Q: What is the target?

A: It is a lipocalin-like domain-containing protein from Hymenobacter, and the sequence used may be just one domain of it.

Q: The target sequence is MTDLTSLYDVNLPALAATQLLGPWRIVQLRAAPAAEPLWGEATHLHLDADTLRLQSNDSPPLSGTWHLQRHAQLGQPFLVLHLPDGSAQALITRLRRSPDGSVRQMVLYFQSGLELQLTHP

The starting design, an 85-residue minibinder, is MSLKELAEYLGVALDTAIYIFYRAGDKKLVEKAKKYAAIVDEALRTGEYEKLFREHREDFKKLLREGAKKDPEKAEGFREMEAML

Folding the sequences together gives this model.
């Protein structure tokens, strides 16, 4: 079992979408100043090749699509997330992984100011 | 590059700057950048791209320059984005 203290930062400019696949448990690092109805209540995110499932407190799971983009000038990776209730974009501000990739953490920052830490498994 | 694409790129660049200003603890820049990011978002909904750049280009440039000052790793990208406006 990989020790969490041995997580290494992934080079964000070289981030590949396959590194984001799988189930993620969500911890809110910072609440948005105004209510964020979908992502502010999210507890789990499941990313497959082009689909996502979002689980939230007190709401049915939602399904949608996602893809990774990278800002051509800044090199900043971000996610484009499409759900039935609307779309969102989130910067990927950190991705860390264990040497064998079995444990991963990423941080998403939304325009609303919402900041989420996602942990795999 | 179309004006729509330029506005989309600017929107992401402003979101990136907001995060940089947030991490730097500069609350005034965070609030200013959020105002202009919302203006970009509105233009993307309405399609009024010429008006967006005509009315706010200098404010966008100022914010991009502030991003460059705060983040040396992204400074060249911010200057390149500014030059496109």

Where does it sit?

A: It lies against strands carrying target residues H71, Q76, L91, T93 and Y109, and loops carrying Q73, L74 and Q111. Binder helices 1 and 4 make most of the contact, with help from helix 2. All structures and binding effects here come from computation, with nothing measured.

Q: Taking the starting design as the parent sequence, what does Y19V do to the binder?

A: Y19, in helix 1, rests against target T93 and Y109. The predicted effect is negative. Valine keeps the contact with Y109 but loses T93, probably because it is too short to span the strand surface as the ring does.

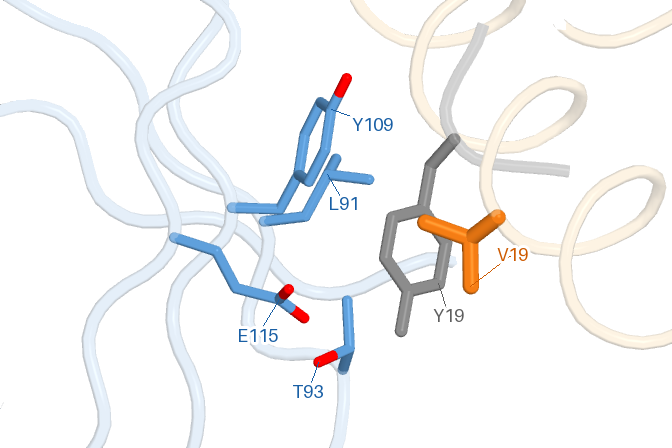
Y19V near target L91, T93, Y109 and E115, with the old side chain gray, the new one orange and target residues blue. Here and below, any dashes link polar atoms that lie close in one sampled model; the description keeps to bonds found in a majority of the models.

Q: What about Y22F/G77A?

A: Y22, in helix 1, lies against target R30 and Y109 and hydrogen bonds to E115, while G77, in helix 4, only grazes target Q73 and L74. This design is expected to be a much weaker binder, and its placement is uncertain. Phenylalanine lacks the hydroxyl for E115 and alanine adds bulk, but the pair cannot show which matters.

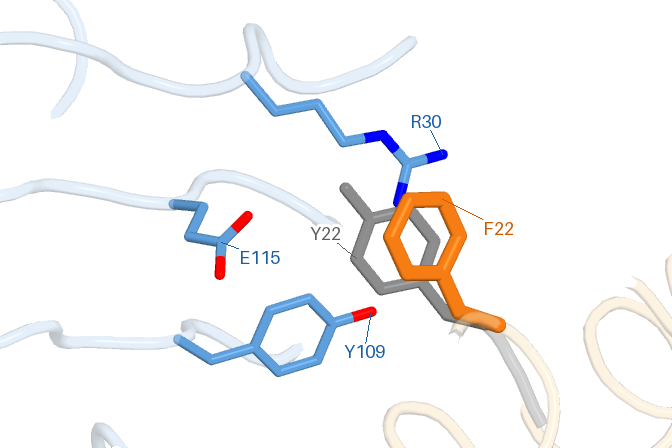
Y22F overlaid on the parent's pose, with target R30, Y109 and E115.

Q: How does A13D fare?

A: A13, in helix 1, makes only faint contact with target H71 and L74. The predicted effect is strongly negative, and no reliable complex emerges. A larger, charged side chain may be hard to accommodate beside the leucine.

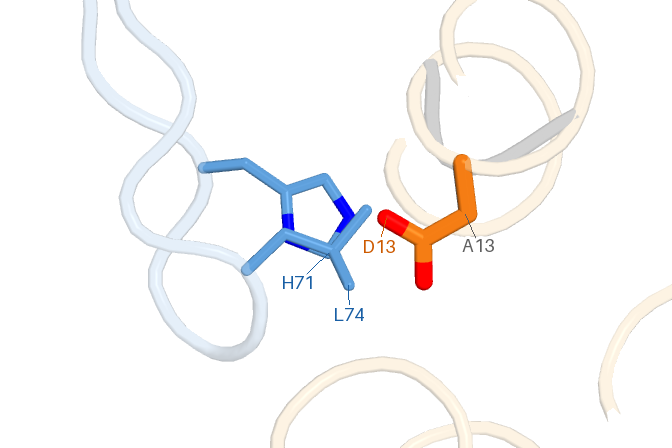
A13D overlaid on the parent's pose, with target H71 and L74.

Q: And T16I?

A: T16, in helix 1, touches target L74 and Q76. The design is expected to be a stronger binder. Isoleucine keeps those neighbors and reaches target H71 and L91, while binder M81 settles against target H71 and Q73. Replacing a hydroxyl with more hydrocarbon probably suits a spot flanked by leucines. T16I joins the parent sequence.

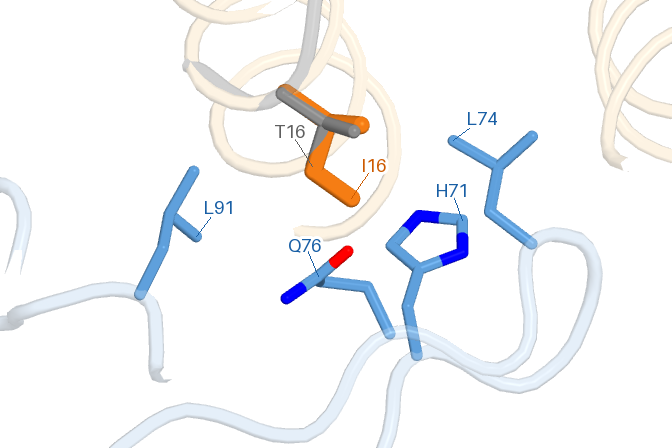
T16I among target H71, L74, Q76 and L91.

Q: What happens with F78I?

A: The binder's F78, in helix 4, leans on target L74. A much weaker binder is expected, with no dependable pose. The flat ring may cover the leucine, or support the binder's own helices, in a way that branched isoleucine cannot.

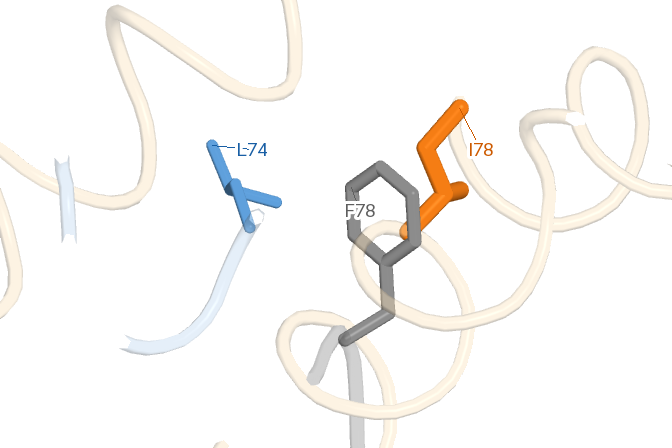
F78I overlaid on the parent's pose, with target L74.

Q: What does M81T do?

A: M81, in helix 4, lies against target H71 and Q73. Here the predicted effect is negative. Threonine only brushes those residues and L74, although binder A13 gains contact with target H71. The shorter side chain seems to leave space that methionine fills.

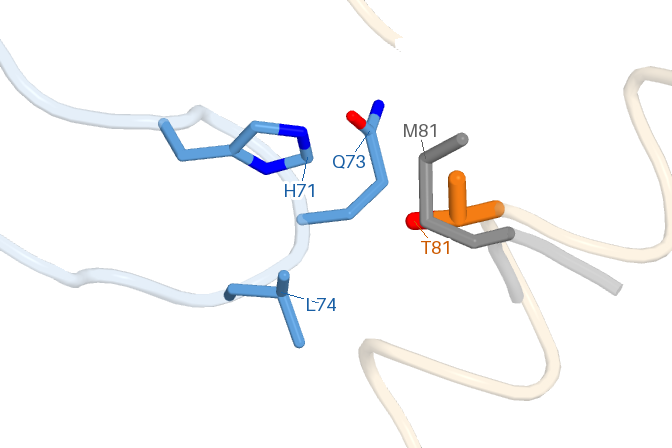
M81T beside target H71, Q73 and L74.

Q: How about E80L?

A: E80, also in helix 4, sits against target Q73. The predicted effect is neutral, so the parent sequence stays. Leucine makes the same contact, which suggests that it does not depend on charge.

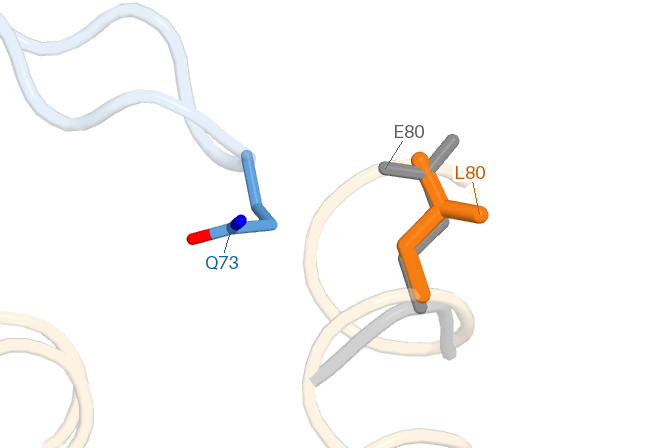
E80L beside target Q73.

Q: What comes of A13V/F78Q?

A: In the binder, A13 skims target H71 and L74, and F78 rests on that same leucine. The predicted effect is strongly negative, with no trustworthy placement. Valine may crowd the interface and glutamine gives up a nonpolar ring. Both positions also respond poorly to other single mutations, so either could be responsible.

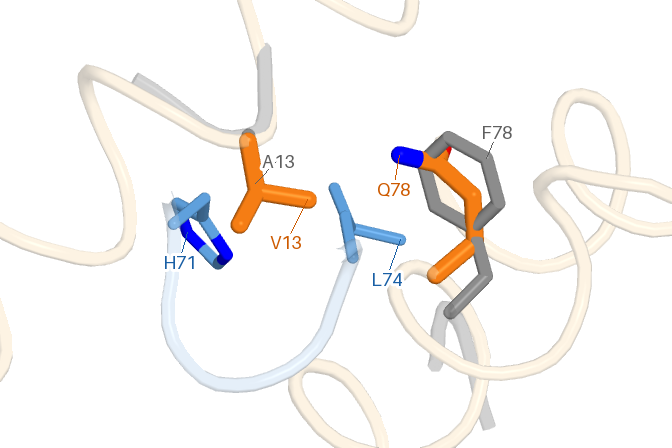
A13V/F78Q overlaid on the parent's pose, with target H71 and L74.

Q: And M84Y?

A: M84, near the end of helix 4, touches target Q73. Predicted binding is essentially unchanged, and the mutation is not kept. Tyrosine meets the same glutamine, so its ring apparently finds little more to use.

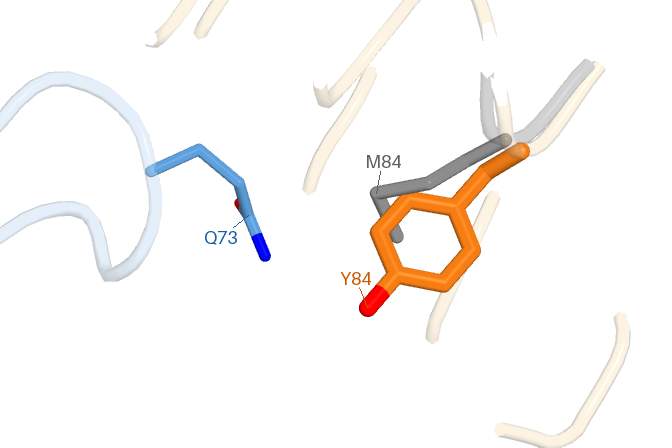
M84Y beside target Q73.

Q: What does D15L change?

A: D15, in helix 1, rests against target Q111 and hydrogen bonds to it. The predicted effect is positive. Leucine gives up that bond but contacts target L91, Y109 and Q111, and covering this largely nonpolar patch probably outweighs the loss. Elsewhere, binder E8 gains a backbone hydrogen bond with target Q89 and binder Y9 bonds to target Q69, while binder Y22 loses its packing on target R30 and Y109. The parent sequence now carries T16I/D15L.

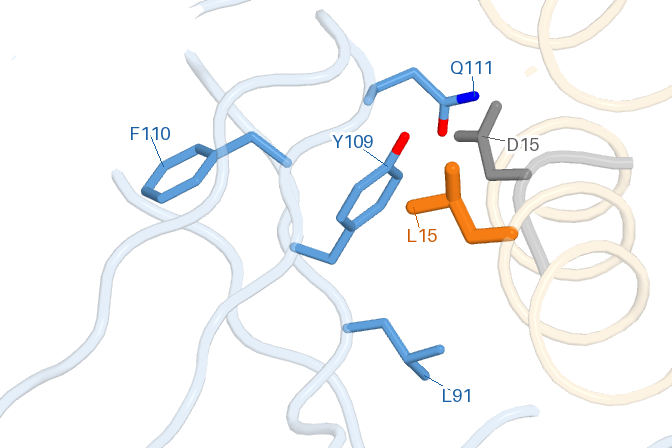
D15L among target L91, Y109, F110 and Q111.

Q: How does M81L compare?

A: Binder M81 touches target H71 and Q73. This design is expected to bind about as well as the parent sequence, which is retained. Leucine holds Q73 but loses H71, while binder E8 and Y9 gain contact with target Q89 and F78, respectively. Leucine's bulk may be adequate where threonine's falls short.

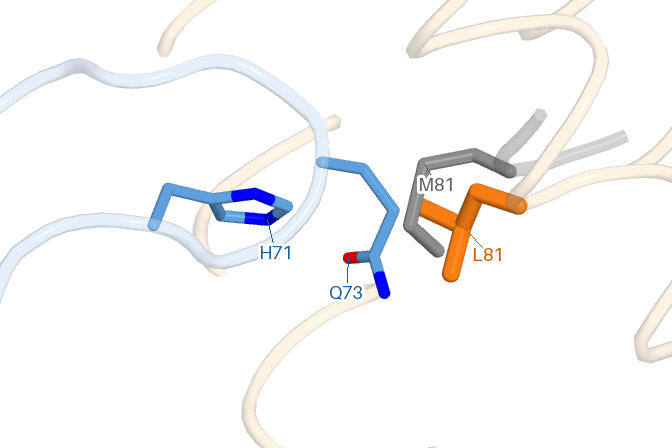
M81L beside target H71 and Q73.

Q: What about L15K?

A: Binder L15 sits against target L91, Y109 and Q111. A weaker binder is expected. Lysine hydrogen bonds to target Q89 and still touches Q111, but leaves L91 and Y109. As with aspartate, a polar bond seems a poor substitute for covering that patch.

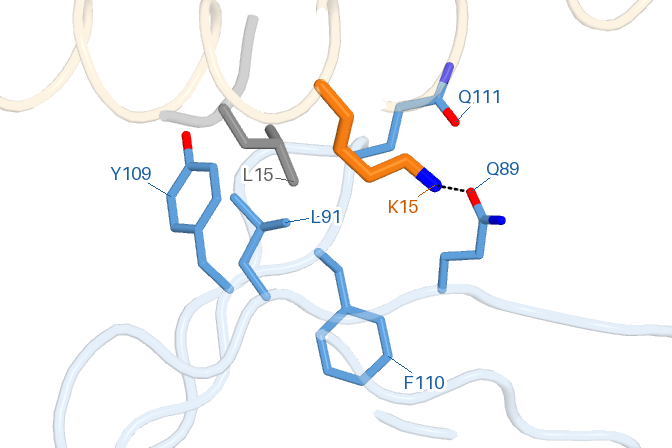
L15K among target Q89, L91, Y109, F110 and Q111.

Q: And I16L/K34P?

A: In this parent sequence, I16 contacts target L74, Q76 and L91, while K34, in helix 2, hardly reaches target Y109. The predicted effect is negative. Leucine keeps the same neighbors, proline just grazes target Q111, and hydrogen bonds elsewhere are both lost and gained. Proline may disturb the helix or leucine may fit less snugly, but the contacts do not settle it.

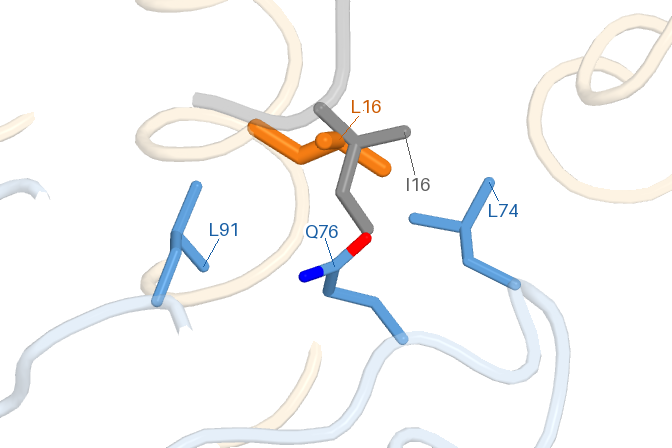
I16L among target L74, Q76 and L91.

Q: What does G77A do by itself?

A: Binder G77 has only glancing contact with target Q73 and L74. The design is expected to be a far weaker binder. Alanine now presses on both residues, and binder V12 loses contact with target Q89. Even a methyl group may keep helix 4 from seating against the loop. This mutation could account for the Y22F/G77A result, leaving the effect of Y22F unknown.

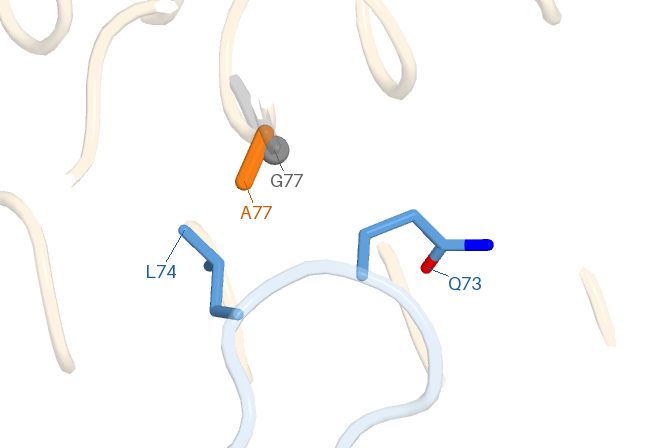
G77A beside target Q73 and L74.

Q: How does L15A fare?

A: Binder L15 covers target L91, Y109 and Q111. The predicted effect is large and negative. Alanine still touches L91 and Y109 but loses Q111, and backbone hydrogen bonds from the binder to target Q89 and Q111 disappear. The position appears to need size as well as nonpolar character.

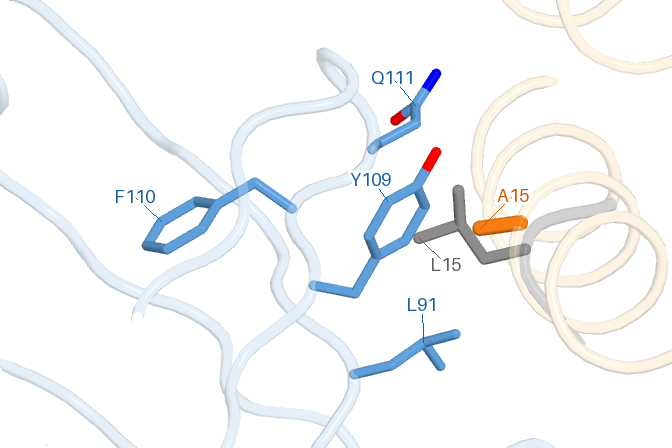
L15A among target L91, Y109, F110 and Q111.

Q: What happens with A13Y/D41T?

A: Binder A13 lightly brushes target H71 and L74, and D41, in helix 2, lies against target Q111 and S112. A much weaker binder is expected, and the model cannot place it with confidence. Crowding by tyrosine would fit the other results at position 13, but D41T may contribute too.

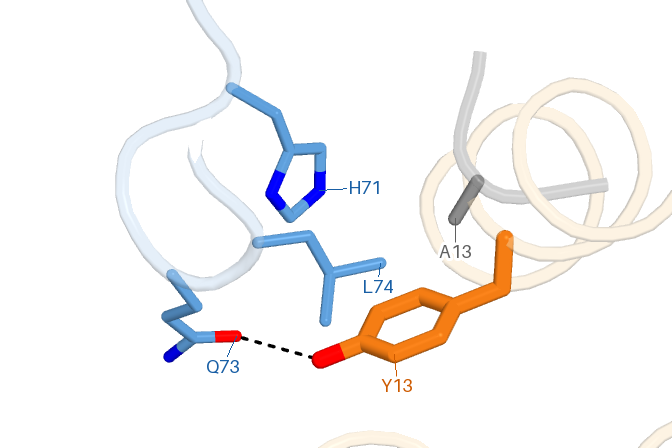
A13Y overlaid on the parent's pose, with target H71, Q73 and L74.

Q: And G77S?

A: Binder G77 sits just within reach of target Q73 and L74. The predicted effect is strongly negative. Serine contacts both and hydrogen bonds to the Q73 backbone, while binder M81 loses target H71. Together with the alanine result, this suggests that there is too little room for a side chain, even one that makes a bond.

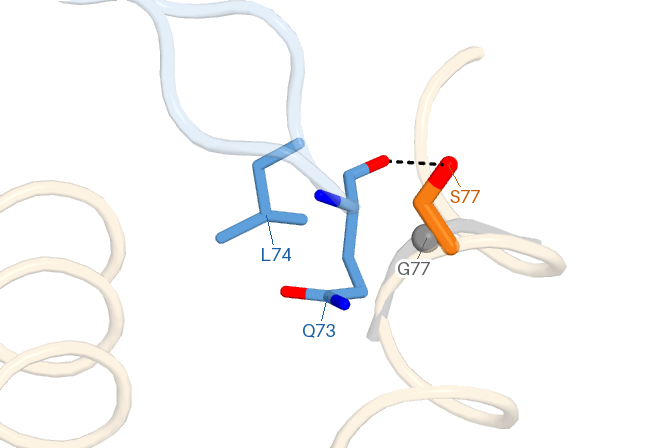
G77S beside target Q73 and L74.

Q: What about Y9E/V12L?

A: Both are in helix 1. Y9 rests on target H71 and A72, hydrogen bonds to Q69 and has a backbone bond with H71, while V12 touches target H71, F78 and Q89. This design is expected to be a weaker binder. Glutamate adds a bond to H71 but loses the ring's packing and the Q69 bond, and leucine keeps valine's neighbors. Backbone bonds to target Q89 and Q111 also go. Lost packing or extra bulk could be the cause, and neither mutation is tested alone.

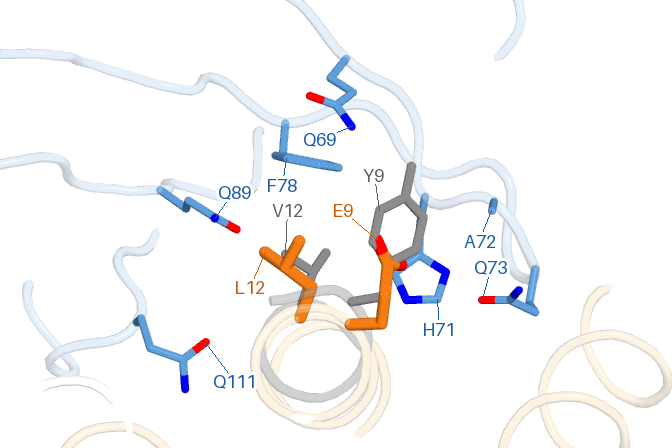
Y9E/V12L with target Q69, H71, A72, Q73, F78, Q89 and Q111.

Q: What does Y9R/I18Q do?

A: Binder Y9 bonds to target Q69 and H71 and lies on H71 and A72, while I18, in helix 1, scarcely touches target Y109 in this parent sequence. The predicted effect is positive. Arginine keeps the backbone bond with H71 and hydrogen bonds to target Q73. Glutamine lies against target Y109 and Q111, bonding to the former and to the backbone of the latter. Binder Y22 also regains target R30, Y109 and E115, though the backbone bonds of binder E8 and G11 are lost. Long polar side chains plausibly suit these polar neighbors, but the credit cannot be divided. Both mutations are carried forward.

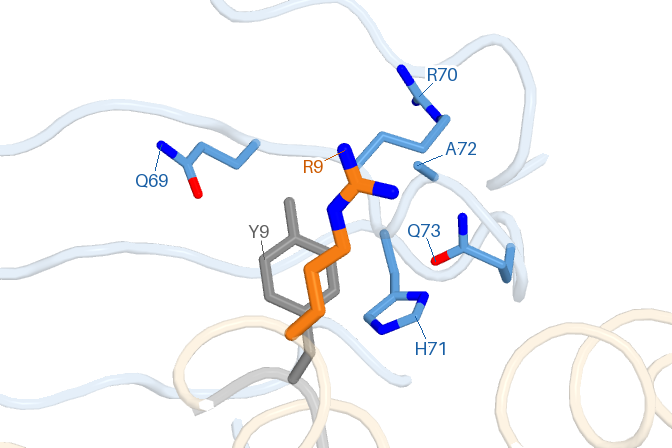
Y9R with target Q69, R70, H71, A72 and Q73.

Q: Which design is best overall?

A: The one carrying Y9R/D15L/T16I/I18Q is expected to be a much stronger binder than the starting design, and its interface is predicted with confidence.

Its sequence is MSLKELAERLGVALLIAQYIFYRAGDKKLVEKAKKYAAIVDEALRTGEYEKLFREHREDFKKLLREGAKKDPEKAEGFREMEAML

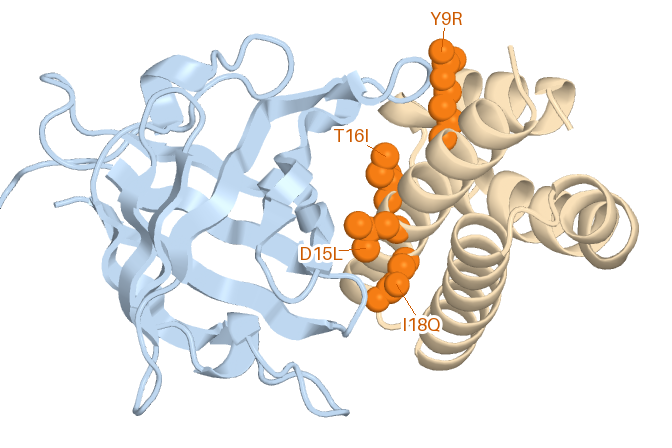
The whole final complex, with the target pale blue, the binder pale orange and side chains that differ from the start as orange spheres.

Q: What does this target want from a binder?

A: The predictions favor sizeable nonpolar side chains in the middle of helix 1, with binder L15 over target L91 and Y109, and binder I16 between target L74 and L91. Beside them, they favor the reach of binder Y19 toward target T93. Around this core they favor R9 and Q18 as a pair, hydrogen bonding to target Q73, Y109 and Q111. Binder Y22 and D41 bond to target E115 and Q111, though their individual value is untested.

Against the target's Q73 and L74 loop, the predictions favor glycine at binder position 77, alanine at 13, phenylalanine at 78, and methionine or leucine at 81. Positions 80 and 84 tolerate the replacements tried. The changes to avoid are a side chain at 77, charge and probably bulk at 13, a small or charged residue at 15, and loss of the ring at 19 or 78. An added hydrogen bond is not predicted to make up for crowding the loop or uncovering the nonpolar patch.